Antibody mutations against glycine cleavage system H protein

The target is the lipoyl-binding domain of glycine cleavage system H protein from Neisseria meningitidis serogroup B.

Target sequence: TITVGITHHAQELLGDIVFVELPEVGANLAAEEQAGVVESVKAASDVYAPIAGEVVAVNEDLPSAPETANSDPYGAGWFFKLK

Starting Fv, numbered sequentially along each chain: VH: QVQLQQSGPRLVRPSQTLSLTCAISGDSITSRFVFWSWIRQSPSRGLEWLGRTAAFTSLRNDYAVSVKSRITVNPDTSRNQFTLQLNSVTPEDTALYYCARRIHTEGANYLEYWGQGTLVTVSS VL: QSALTQPASVSGSPGQSITISCTGTSSNIGRYDVVSWYQQHPDKAPKVLLYDVSSRASGVSSRFSGSKSGNTASLTISGLQAEDQADYHCSSADDSARDVFGGGTKLTVL

The two are predicted to dock like this:
Amino acid sequence: TITVGITHHAQELLGDIVFVELPEVGANLAAEEQAGVVESVKAASDVYAPIAGEVVAVNEDLPSAPETANSDPYGAGWFFKLK
Amino acid sequence: QVQLQQSGPRLVRPSQTLSLTCAISGDSITSRFVFWSWIRQSPSRGLEWLGRTAAFTSLRNDYAVSVKSRITVNPDTSRNQFTLQLNSVTPEDTALYYCARRIHTEGANYLEYWGQGTLVTVSS
Amino acid sequence: QSALTQPASVSGSPGQSITISCTGTSSNIGRYDVVSWYQQHPDKAPKVLLYDVSSRASGVSSRFSGSKSGNTASLTISGLQAEDQADYHCSSADDSARDVFGGGTKLTVL
């Protein structure tokens, strides 16, 4: 199981994140397939699956508190999990 | 080569809905990392951002706080256009309305292409 | 009321340099390098001159330059020419990624 967060995304693009779109649980993604969208004040960008797999969990707290992706990227700021 | 062509009525009565359309040529409304925006201009307030839509994601609309209770911006991917609806207008909504293509990428954040403008008068 | 403050008017003579200021807050200009400037001639739509503080849009003369310090962005026009007479608008983004504008500056070339 792989946890995907901003460490797999271009960190220098991310200032203050204002919007996150996450994949659906149960989706089957190819490696490098677009899985979601992140928007900061400076840019919008895709979030890609780093490997092929099934989405088994998404961070349901993140859309309501997208700034958590910046403030706690290795903790509460995770995006989704692949198996 | 991108062009934005506006259409819609120029006179609207108070309490009615102002509706404008912006047709896009030379680009697709689904182009990634752009927002399709509405801005208005009046002598008293200058340029005022009203809202935007995007069709490259699960419909990411956002609106200015001052109008958010009355405004809707919708993409129409089949016609490659987007619309502004502003409900319950008053004479204070009299303005020159512009649509614009807003690029939103690292190193490029601005209103790149503007429509020709539509002067809308709200009057009895 | 405009979210960003610009002088209502500025003037200059041909060949001189002028600067137009645009003051915001620590929540927009002071926080992000998202600053753009638009030139608007009478009866025309605005046209972008500068974006991301200092980058010139395609086809824009190097006489136009931009900078910022703290909460204030500046547009400088060097070698002022008659055709520079126009309205100038600054824009930034706030911390909700919404566009905000200054009130506009009328430049008169005397």

Every structure and binding outcome described here is a computational prediction, not a measurement.

1. Heavy-chain Val34, in CDR-H1 with no stable target contact, goes to Ile. The mutation is predicted to strengthen binding, and this becomes the working design. Ile34 makes no stable contact either, so any benefit is probably indirect: heavy-chain His104 now meets target Glu39, and heavy-chain Asn109 hydrogen-bonds to the target Val41 backbone.

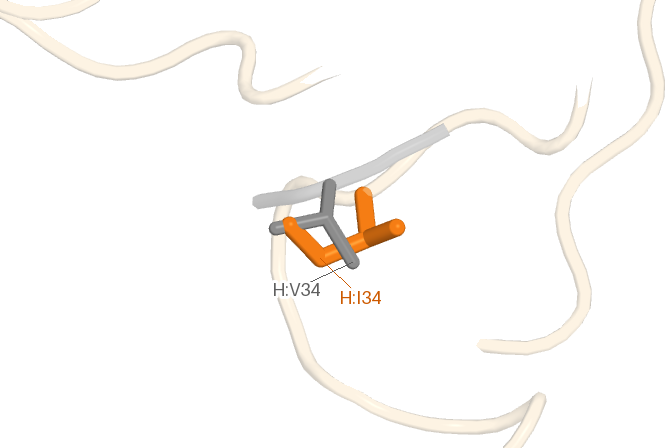
Heavy-chain Val34 to Ile, old side chain gray and new orange, with no target residue (blue in close-ups) near enough to draw. Here and below, any dashes link polar atoms that lie close in one sampled model; a bond that most other predictions lack is treated as absent in the text.

2. This design combines heavy-chain Ala55 to Phe, Leu59 to Pro and Thr105 to Val with light-chain Ser96 to Lys. The old residues at most graze the target. The set is predicted to be neutral and is dropped. The new residues also contribute little contact, and added packing by heavy-chain Phe56 may offset lost hydrogen bonds to target Glu21.

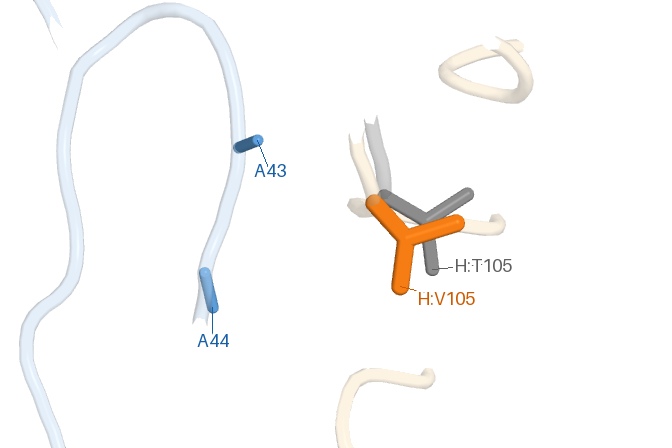
Heavy-chain Thr105 to Val, with target Ala43 and Ala44.

3. Heavy-chain Ser58 goes to Lys, His104 to Lys and Thr105 to Val. Ser58 hydrogen-bonds to target Glu21. In CDR-H3, His104 lies against target Glu39 and bonds to the Ser40 and Ala44 backbone, while Thr105 brushes target Lys42 and Ala43. The combination is predicted to improve binding and is carried forward. Lys104 keeps those backbone bonds and adds a salt bridge to Glu39, Lys58 pairs with target Glu24, and Val105 stays peripheral. Positive charge plausibly suits this acidic surface, though no mutation is isolated.

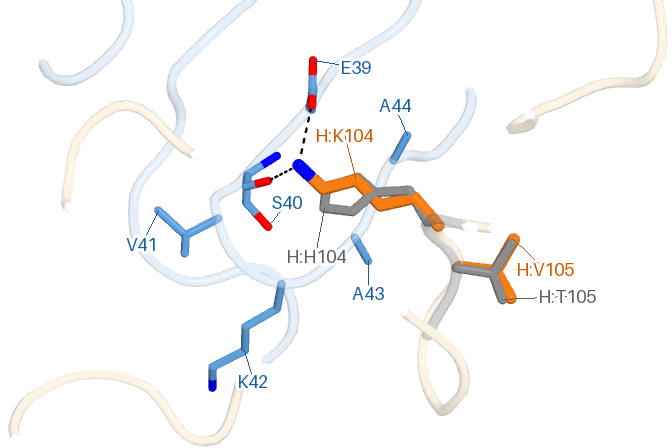
Heavy-chain His104 to Lys and Thr105 to Val, with target Glu39 through Ala44.

4. Heavy-chain Ala55 to Leu and Glu112 to Asp, both out of contact, join light-chain Asp95 to Ser and Ser96 to Lys. In CDR-L3, Asp95 sits near target Asp16 and Ser96 grazes target Val18. The set is expected to help slightly and enters the working design. Ser95 and Lys96 touch the target only lightly, so relief of repulsion between the two aspartates is one possible reason. Heavy-chain Thr57 also gains packing against target Phe19 and Val37, while the bridge to target Glu24 disappears.

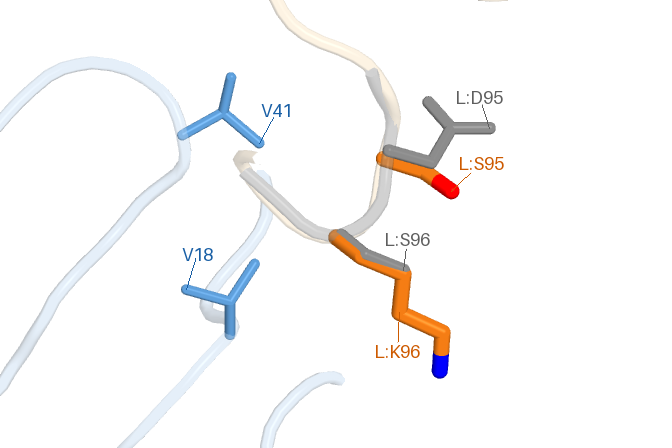
Light-chain Asp95 to Ser and Ser96 to Lys, with target Val18 and Val41.

5. Heavy-chain Tyr110, a CDR-H3 residue without stable target contact, goes to Arg. Predicted binding is essentially unchanged, and the working design stands. Arg110 finds no partner, suggesting that extra positive charge needs an acid within reach.

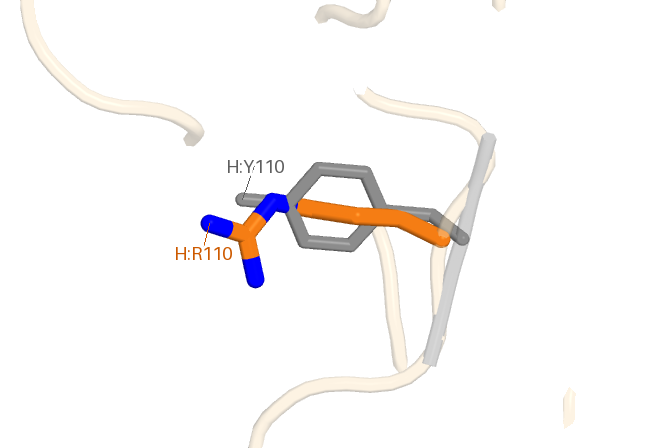
Heavy-chain Tyr110 to Arg, with no target residue near enough to draw.

6. Heavy-chain Phe35 to Asn and Arg60 to Trp accompany light-chain Val34 to Leu. Phe35 rests against target Glu39, Arg60 in CDR-H2 salt-bridges that acid and touches target Phe19, and Val34 covers target Val41 and Lys42. This design is predicted to weaken binding greatly. Trp60 adds packing but carries no charge, and heavy-chain Arg52 also loses its bridge to Glu39. Asn35 barely reaches the acid, and Leu34 keeps only Val41. Poorer charge pairing at Glu39 likely contributes.

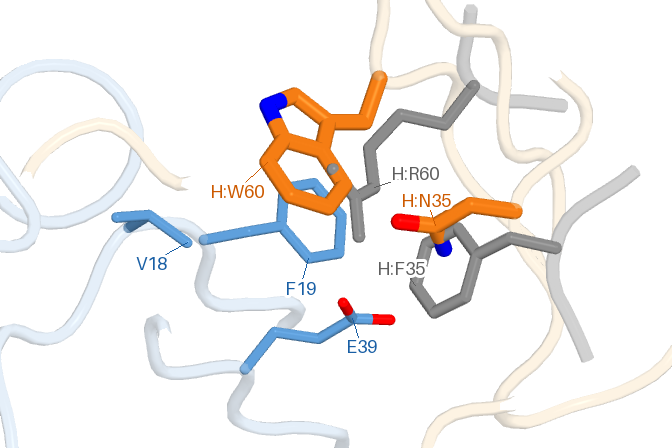
Heavy-chain Arg60 to Trp and Phe35 to Asn, with target Val18, Phe19 and Glu39.

7. The mutations are heavy-chain Arg32 to Ser, Arg52 to Lys and Arg60 to Trp, plus light-chain Arg31 to Asn. Arg32 pairs with target Asp46, Arg52 and Arg60 with target Glu39, and Arg31 with target Asp16. Together they are expected to hurt. Lys52 preserves its bridge and Trp60 hydrogen-bonds to Glu39, but Ser32 and Asn31 lose contact. The missing salt bridges are the likely cost.

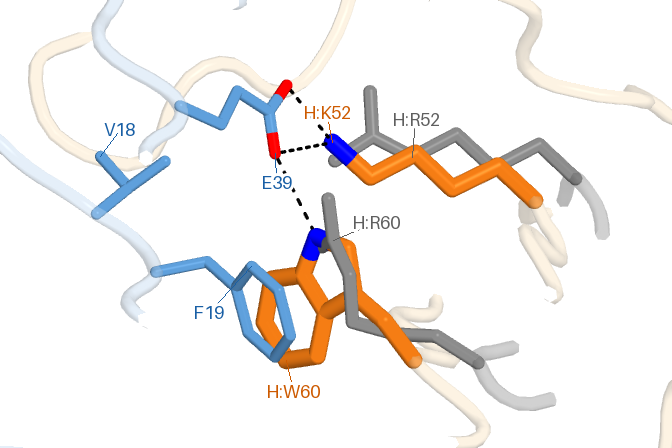
Heavy-chain Arg60 to Trp and Arg52 to Lys, with target Val18, Phe19 and Glu39.

8. Heavy-chain Phe35 goes to Tyr, Lys104 to His and Tyr110 to Leu. Phe35 and Lys104 both engage target Glu39, whereas Tyr110 has no partner. The result is predicted to be strongly deleterious. Tyr35 hydrogen-bonds to Glu39, but His104, probably uncharged, loses the salt bridge and a bond to the target Val41 backbone. A neutral donor may be a poor substitute for lysine's charge.

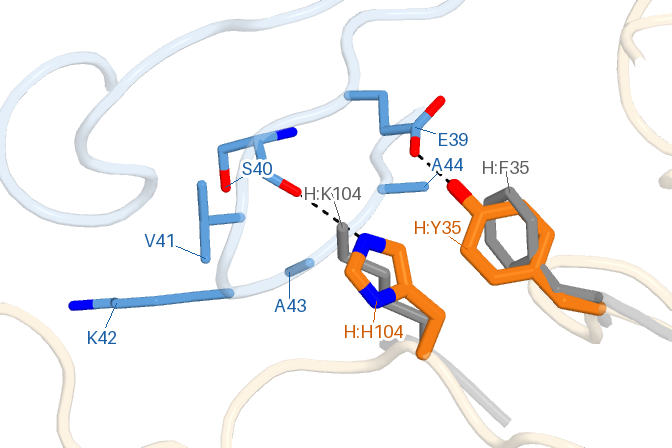
Heavy-chain Lys104 to His and Phe35 to Tyr, with target Glu39 through Ala44.

9. Heavy-chain Phe35 to Tyr and Lys104 to His, both at target Glu39, now come with heavy-chain Thr57 to Ser. Thr57 lies against target Phe19, Glu21 and Val37. The trio is predicted to impair binding severely. Ser57 bonds to Glu21 but leaves Phe19, and Glu39 loses its bridges from heavy-chain positions 52 and 104. The two mutations shared with design 8 are the likeliest cause.

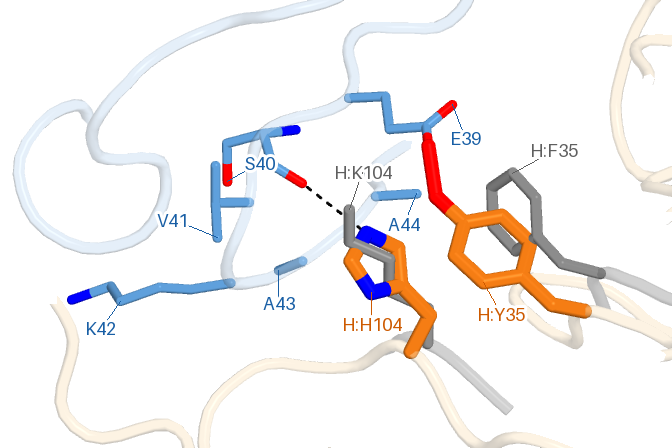
Heavy-chain Lys104 to His and Phe35 to Tyr, beside target Glu39 through Ala44.

10. Light-chain Tyr32, which hydrogen-bonds to target Asp16 and leans on target Val41 from CDR-L1, goes to Ala. The mutation is predicted to be neutral and is not kept. Ala32 only skims target Val41 and Lys42. The ring appears dispensable, although a restored bridge from heavy-chain Lys58 to target Glu24 may compensate.

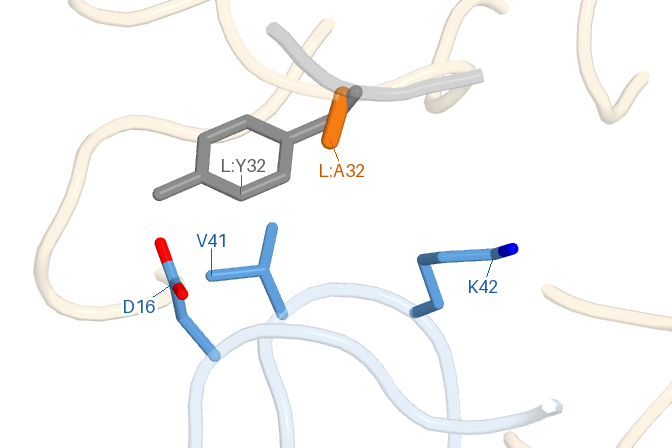
Light-chain Tyr32 to Ala, with target Asp16, Val41 and Lys42.

11. Heavy-chain Arg32 to Tyr and Arg52 to His replace partners of target Asp46 and Glu39. Light-chain Tyr32 to Phe and Lys96 to Tyr alter residues beside target Asp16 and Val18. Little change in binding is expected, so the working design stays. Both salt bridges and the Tyr32 hydrogen bond vanish, while heavy-chain Phe56 takes over packing on target Phe19 and Val37. These two arginines seem replaceable.

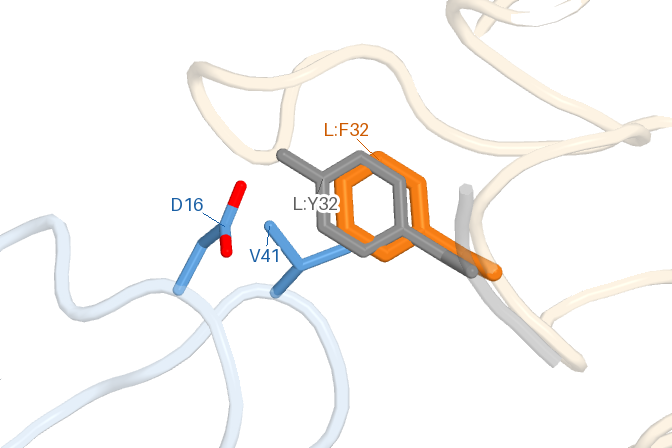
Light-chain Tyr32 to Phe, with target Asp16 and Val41.

12. Heavy-chain Thr57 to Ser, Lys58 to Ser and Lys104 to His come with light-chain Lys96 to Ser. The first two contact target Glu21, Lys104 bridges to target Glu39, and Lys96 grazes target Val18. This design is expected to hurt badly. Ser57 bonds to Glu21 but sheds its packing, Ser58 scarcely reaches it, and His104 again lacks the bridge. With heavy-chain Phe35 intact here, suspicion falls more firmly on position 104.

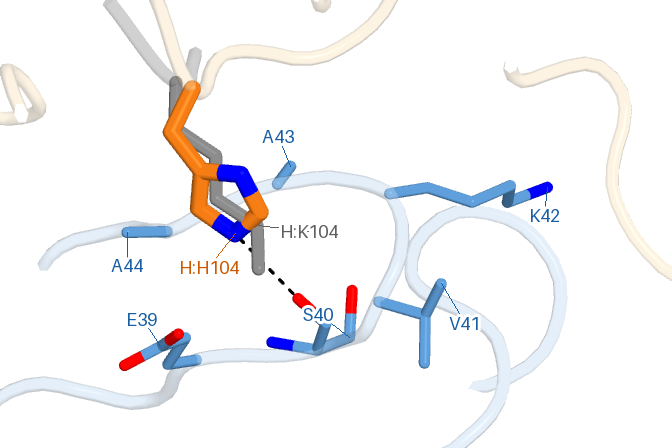
Heavy-chain Lys104 to His, with target Glu39 through Ala44.

13. Heavy-chain Thr57 goes to Tyr, Arg60 to Met, Val105 to Met and Asn109 to Gln. Thr57 and Arg60 share target Phe19, Arg60 bridges to target Glu39, and the other two sit at target Lys42. The set is predicted to weaken binding. Tyr57 spreads onto target Pro23 and Gln34 through Val37, and Gln109 keeps a backbone bond to Lys42. Met60 retains Phe19 but cannot pair with Glu39, a loss that broader packing apparently fails to repay.

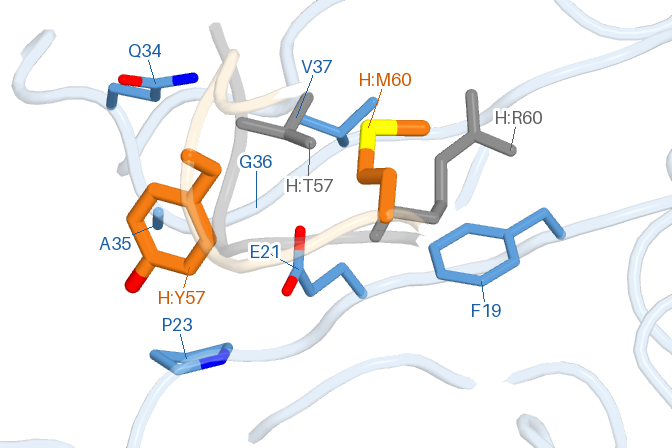
Heavy-chain Thr57 to Tyr and Arg60 to Met, old binder overlaid on the new pose, with target residues including Phe19, Glu21 and Val37.

14. Heavy-chain Lys104 to His is combined with heavy-chain Asp112 to Pro and light-chain Ser55 to Lys. Only Lys104 contacts the target, along Glu39 through Ala44. The design is predicted to be highly deleterious. His104 holds the target backbone without bridging to Glu39, and the other two remain out of contact. Proline could disturb CDR-H3, but the recurring loss of Lys104 is the simpler explanation.

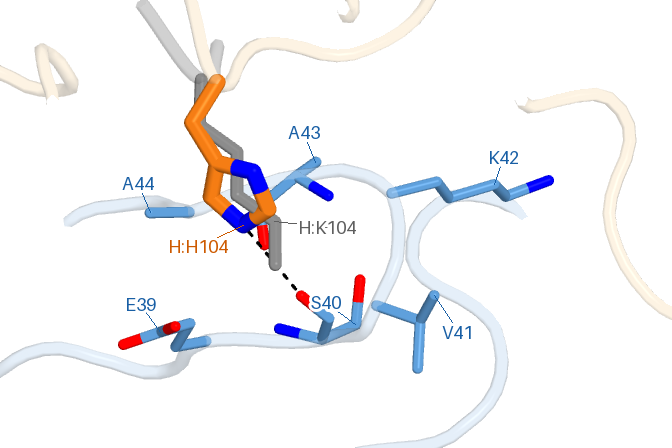
Heavy-chain Lys104 to His, beside target Glu39 through Ala44.

15. Heavy-chain Thr57 to Arg and Arg60 to Met change residues on target Phe19, the latter also paired with target Glu39. Light-chain Tyr32 to Arg and Ala97 to Lys change residues on target Asp16 and Val18, respectively. The combination is predicted to impair binding sharply. No reliable bound arrangement emerges, so contacts cannot explain the result.

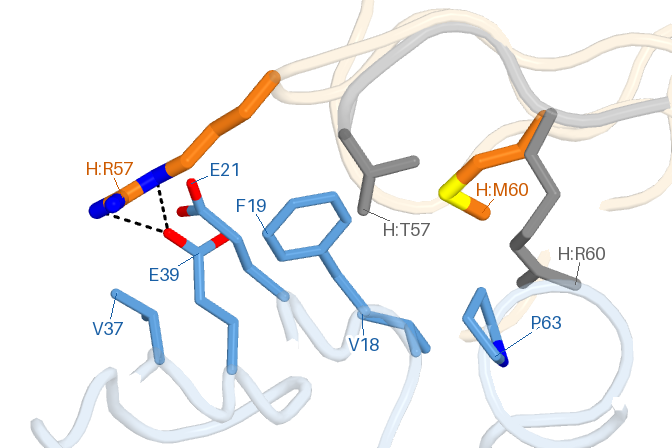
Heavy-chain Thr57 to Arg and Arg60 to Met, old binder overlaid on the new pose, with target residues including Phe19, Glu21 and Glu39.

16. Heavy-chain Phe33 goes to Arg, Arg60 to Val and Glu106 to Thr. Phe33 covers target Ala44 and Ser45, Arg60 engages target Phe19 and Glu39, and Glu106 sits near the like-charged target Glu12. These mutations are expected to hurt. Arg33 keeps the packing and bridges to target Asp46, and Thr106 removes the charge conflict. Val60, however, loses Glu39, which probably outweighs both gains.

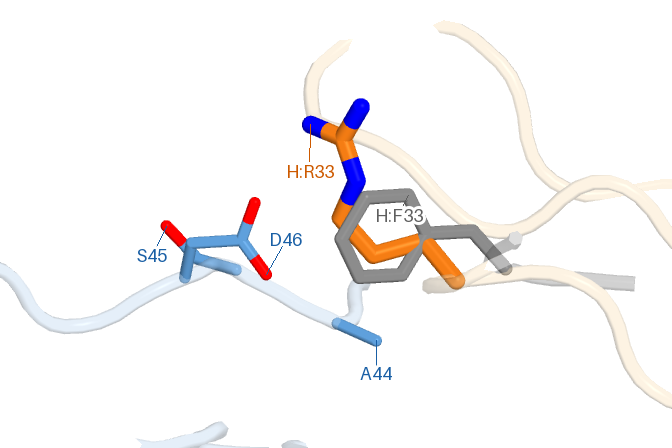
Heavy-chain Phe33 to Arg, with target Ala44, Ser45 and Asp46.

17. Heavy-chain Arg32 to Asn, Lys104 to Glu and Glu106 to His alter residues facing target Asp46, Glu39 and Glu12, respectively. Binding is predicted to weaken greatly. Asn32 loses contact, and His106 stays against Glu12. Glu104 keeps the backbone bond to target Ala44 but places an acid beside Glu39, likely turning attraction into repulsion.

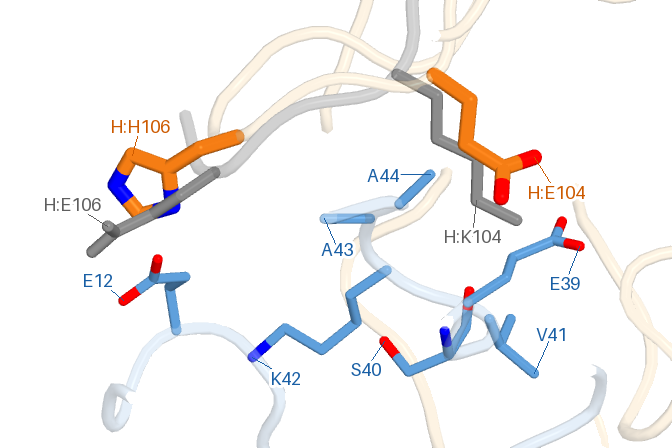
Heavy-chain Lys104 to Glu and Glu106 to His, with target Glu12 and Glu39 through Ala44.

18. Heavy-chain Ile34, which has no stable target contact, returns to Val. The reversal is predicted to be neutral, and Ile34 stays. Val34 is likewise out of contact. The advantage seen in design 1 may depend on the surrounding sequence, but the contacts do not show why.

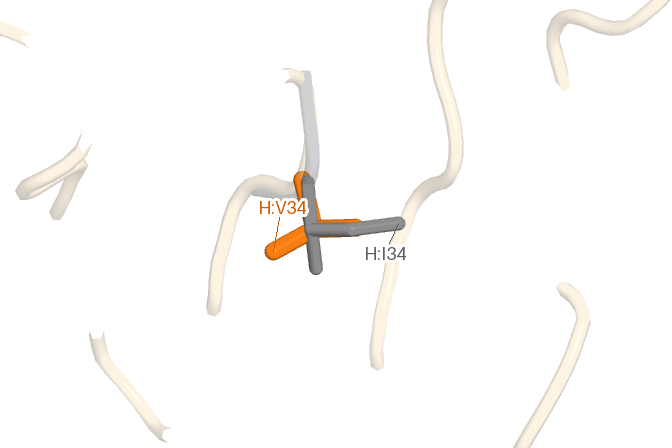
Heavy-chain Ile34 to Val, with no target residue near enough to draw.

19. Heavy-chain Phe33 to Val and Asn109 to Glu join light-chain Ser95 to Tyr. Phe33 covers target Ala44 and Ser45, Asn109 bonds to the target Lys42 backbone, and Ser95 brushes target Val18 and Val41. The set is predicted to be strongly deleterious. Val33 loses Ser45, Glu109 bonds to the target Ala43 backbone instead, and Tyr95 adds little. Heavy-chain Lys104 also lets go of Val41 and Lys42, suggesting a disturbed CDR-H3 fit, though no single mutation can be blamed.

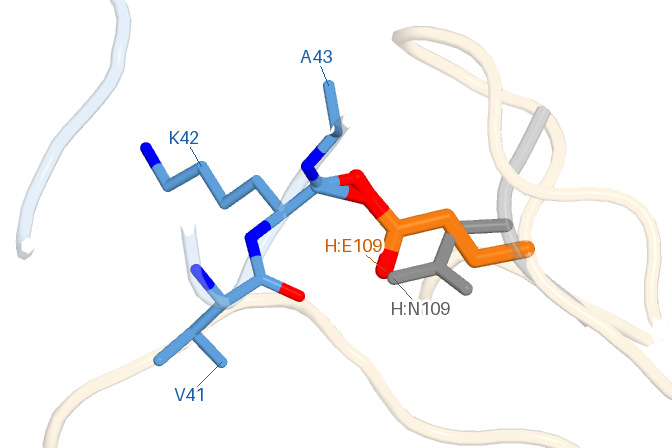
Heavy-chain Asn109 to Glu, with target Val41, Lys42 and Ala43.

The best overall is design 4, carrying heavy-chain Ile34, Leu55, Lys58, Lys104, Val105 and Asp112 with light-chain Ser95 and Lys96. It is predicted to bind far better than the start, with moderate confidence in the modelled interface.

Final sequence: VH: QVQLQQSGPRLVRPSQTLSLTCAISGDSITSRFIFWSWIRQSPSRGLEWLGRTALFTKLRNDYAVSVKSRITVNPDTSRNQFTLQLNSVTPEDTALYYCARRIKVEGANYLDYWGQGTLVTVSS VL: QSALTQPASVSGSPGQSITISCTGTSSNIGRYDVVSWYQQHPDKAPKVLLYDVSSRASGVSSRFSGSKSGNTASLTISGLQAEDQADYHCSSADSKARDVFGGGTKLTVL

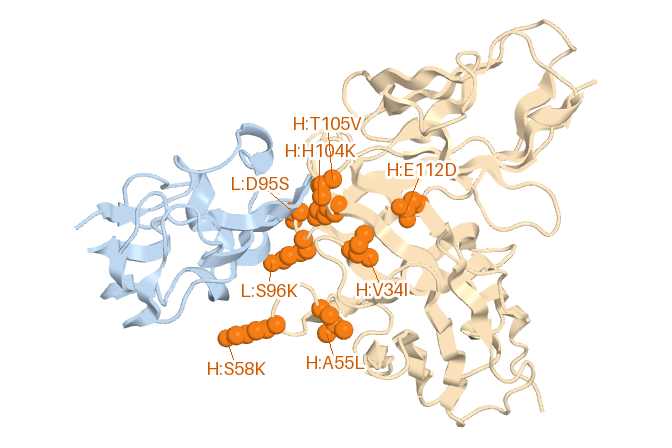
The final complex, target pale blue and binder pale orange, with side chains that differ from the start as orange spheres.

The predictions favor positive charge placed directly on target Glu39, chiefly from heavy-chain Lys104, which also hydrogen-bonds to the neighboring target backbone, and heavy-chain Arg60, which also covers target Phe19. Every design replacing either is predicted to bind worse, though always with other mutations present. Around them, the favored design keeps aromatic heavy-chain Phe33 and Phe35, compact heavy-chain Thr57 on target Phe19 and Val37, a neutral amide at heavy-chain 109, and a small uncharged residue at light-chain 95.

Heavy-chain Arg32, Arg52 and Tyr110 and light-chain Tyr32 appear more tolerant. The predictions argue against His or Glu at heavy-chain 104, against trading the charge at heavy-chain 60 for hydrophobic packing, and against relying on added positive charge that has no acidic partner.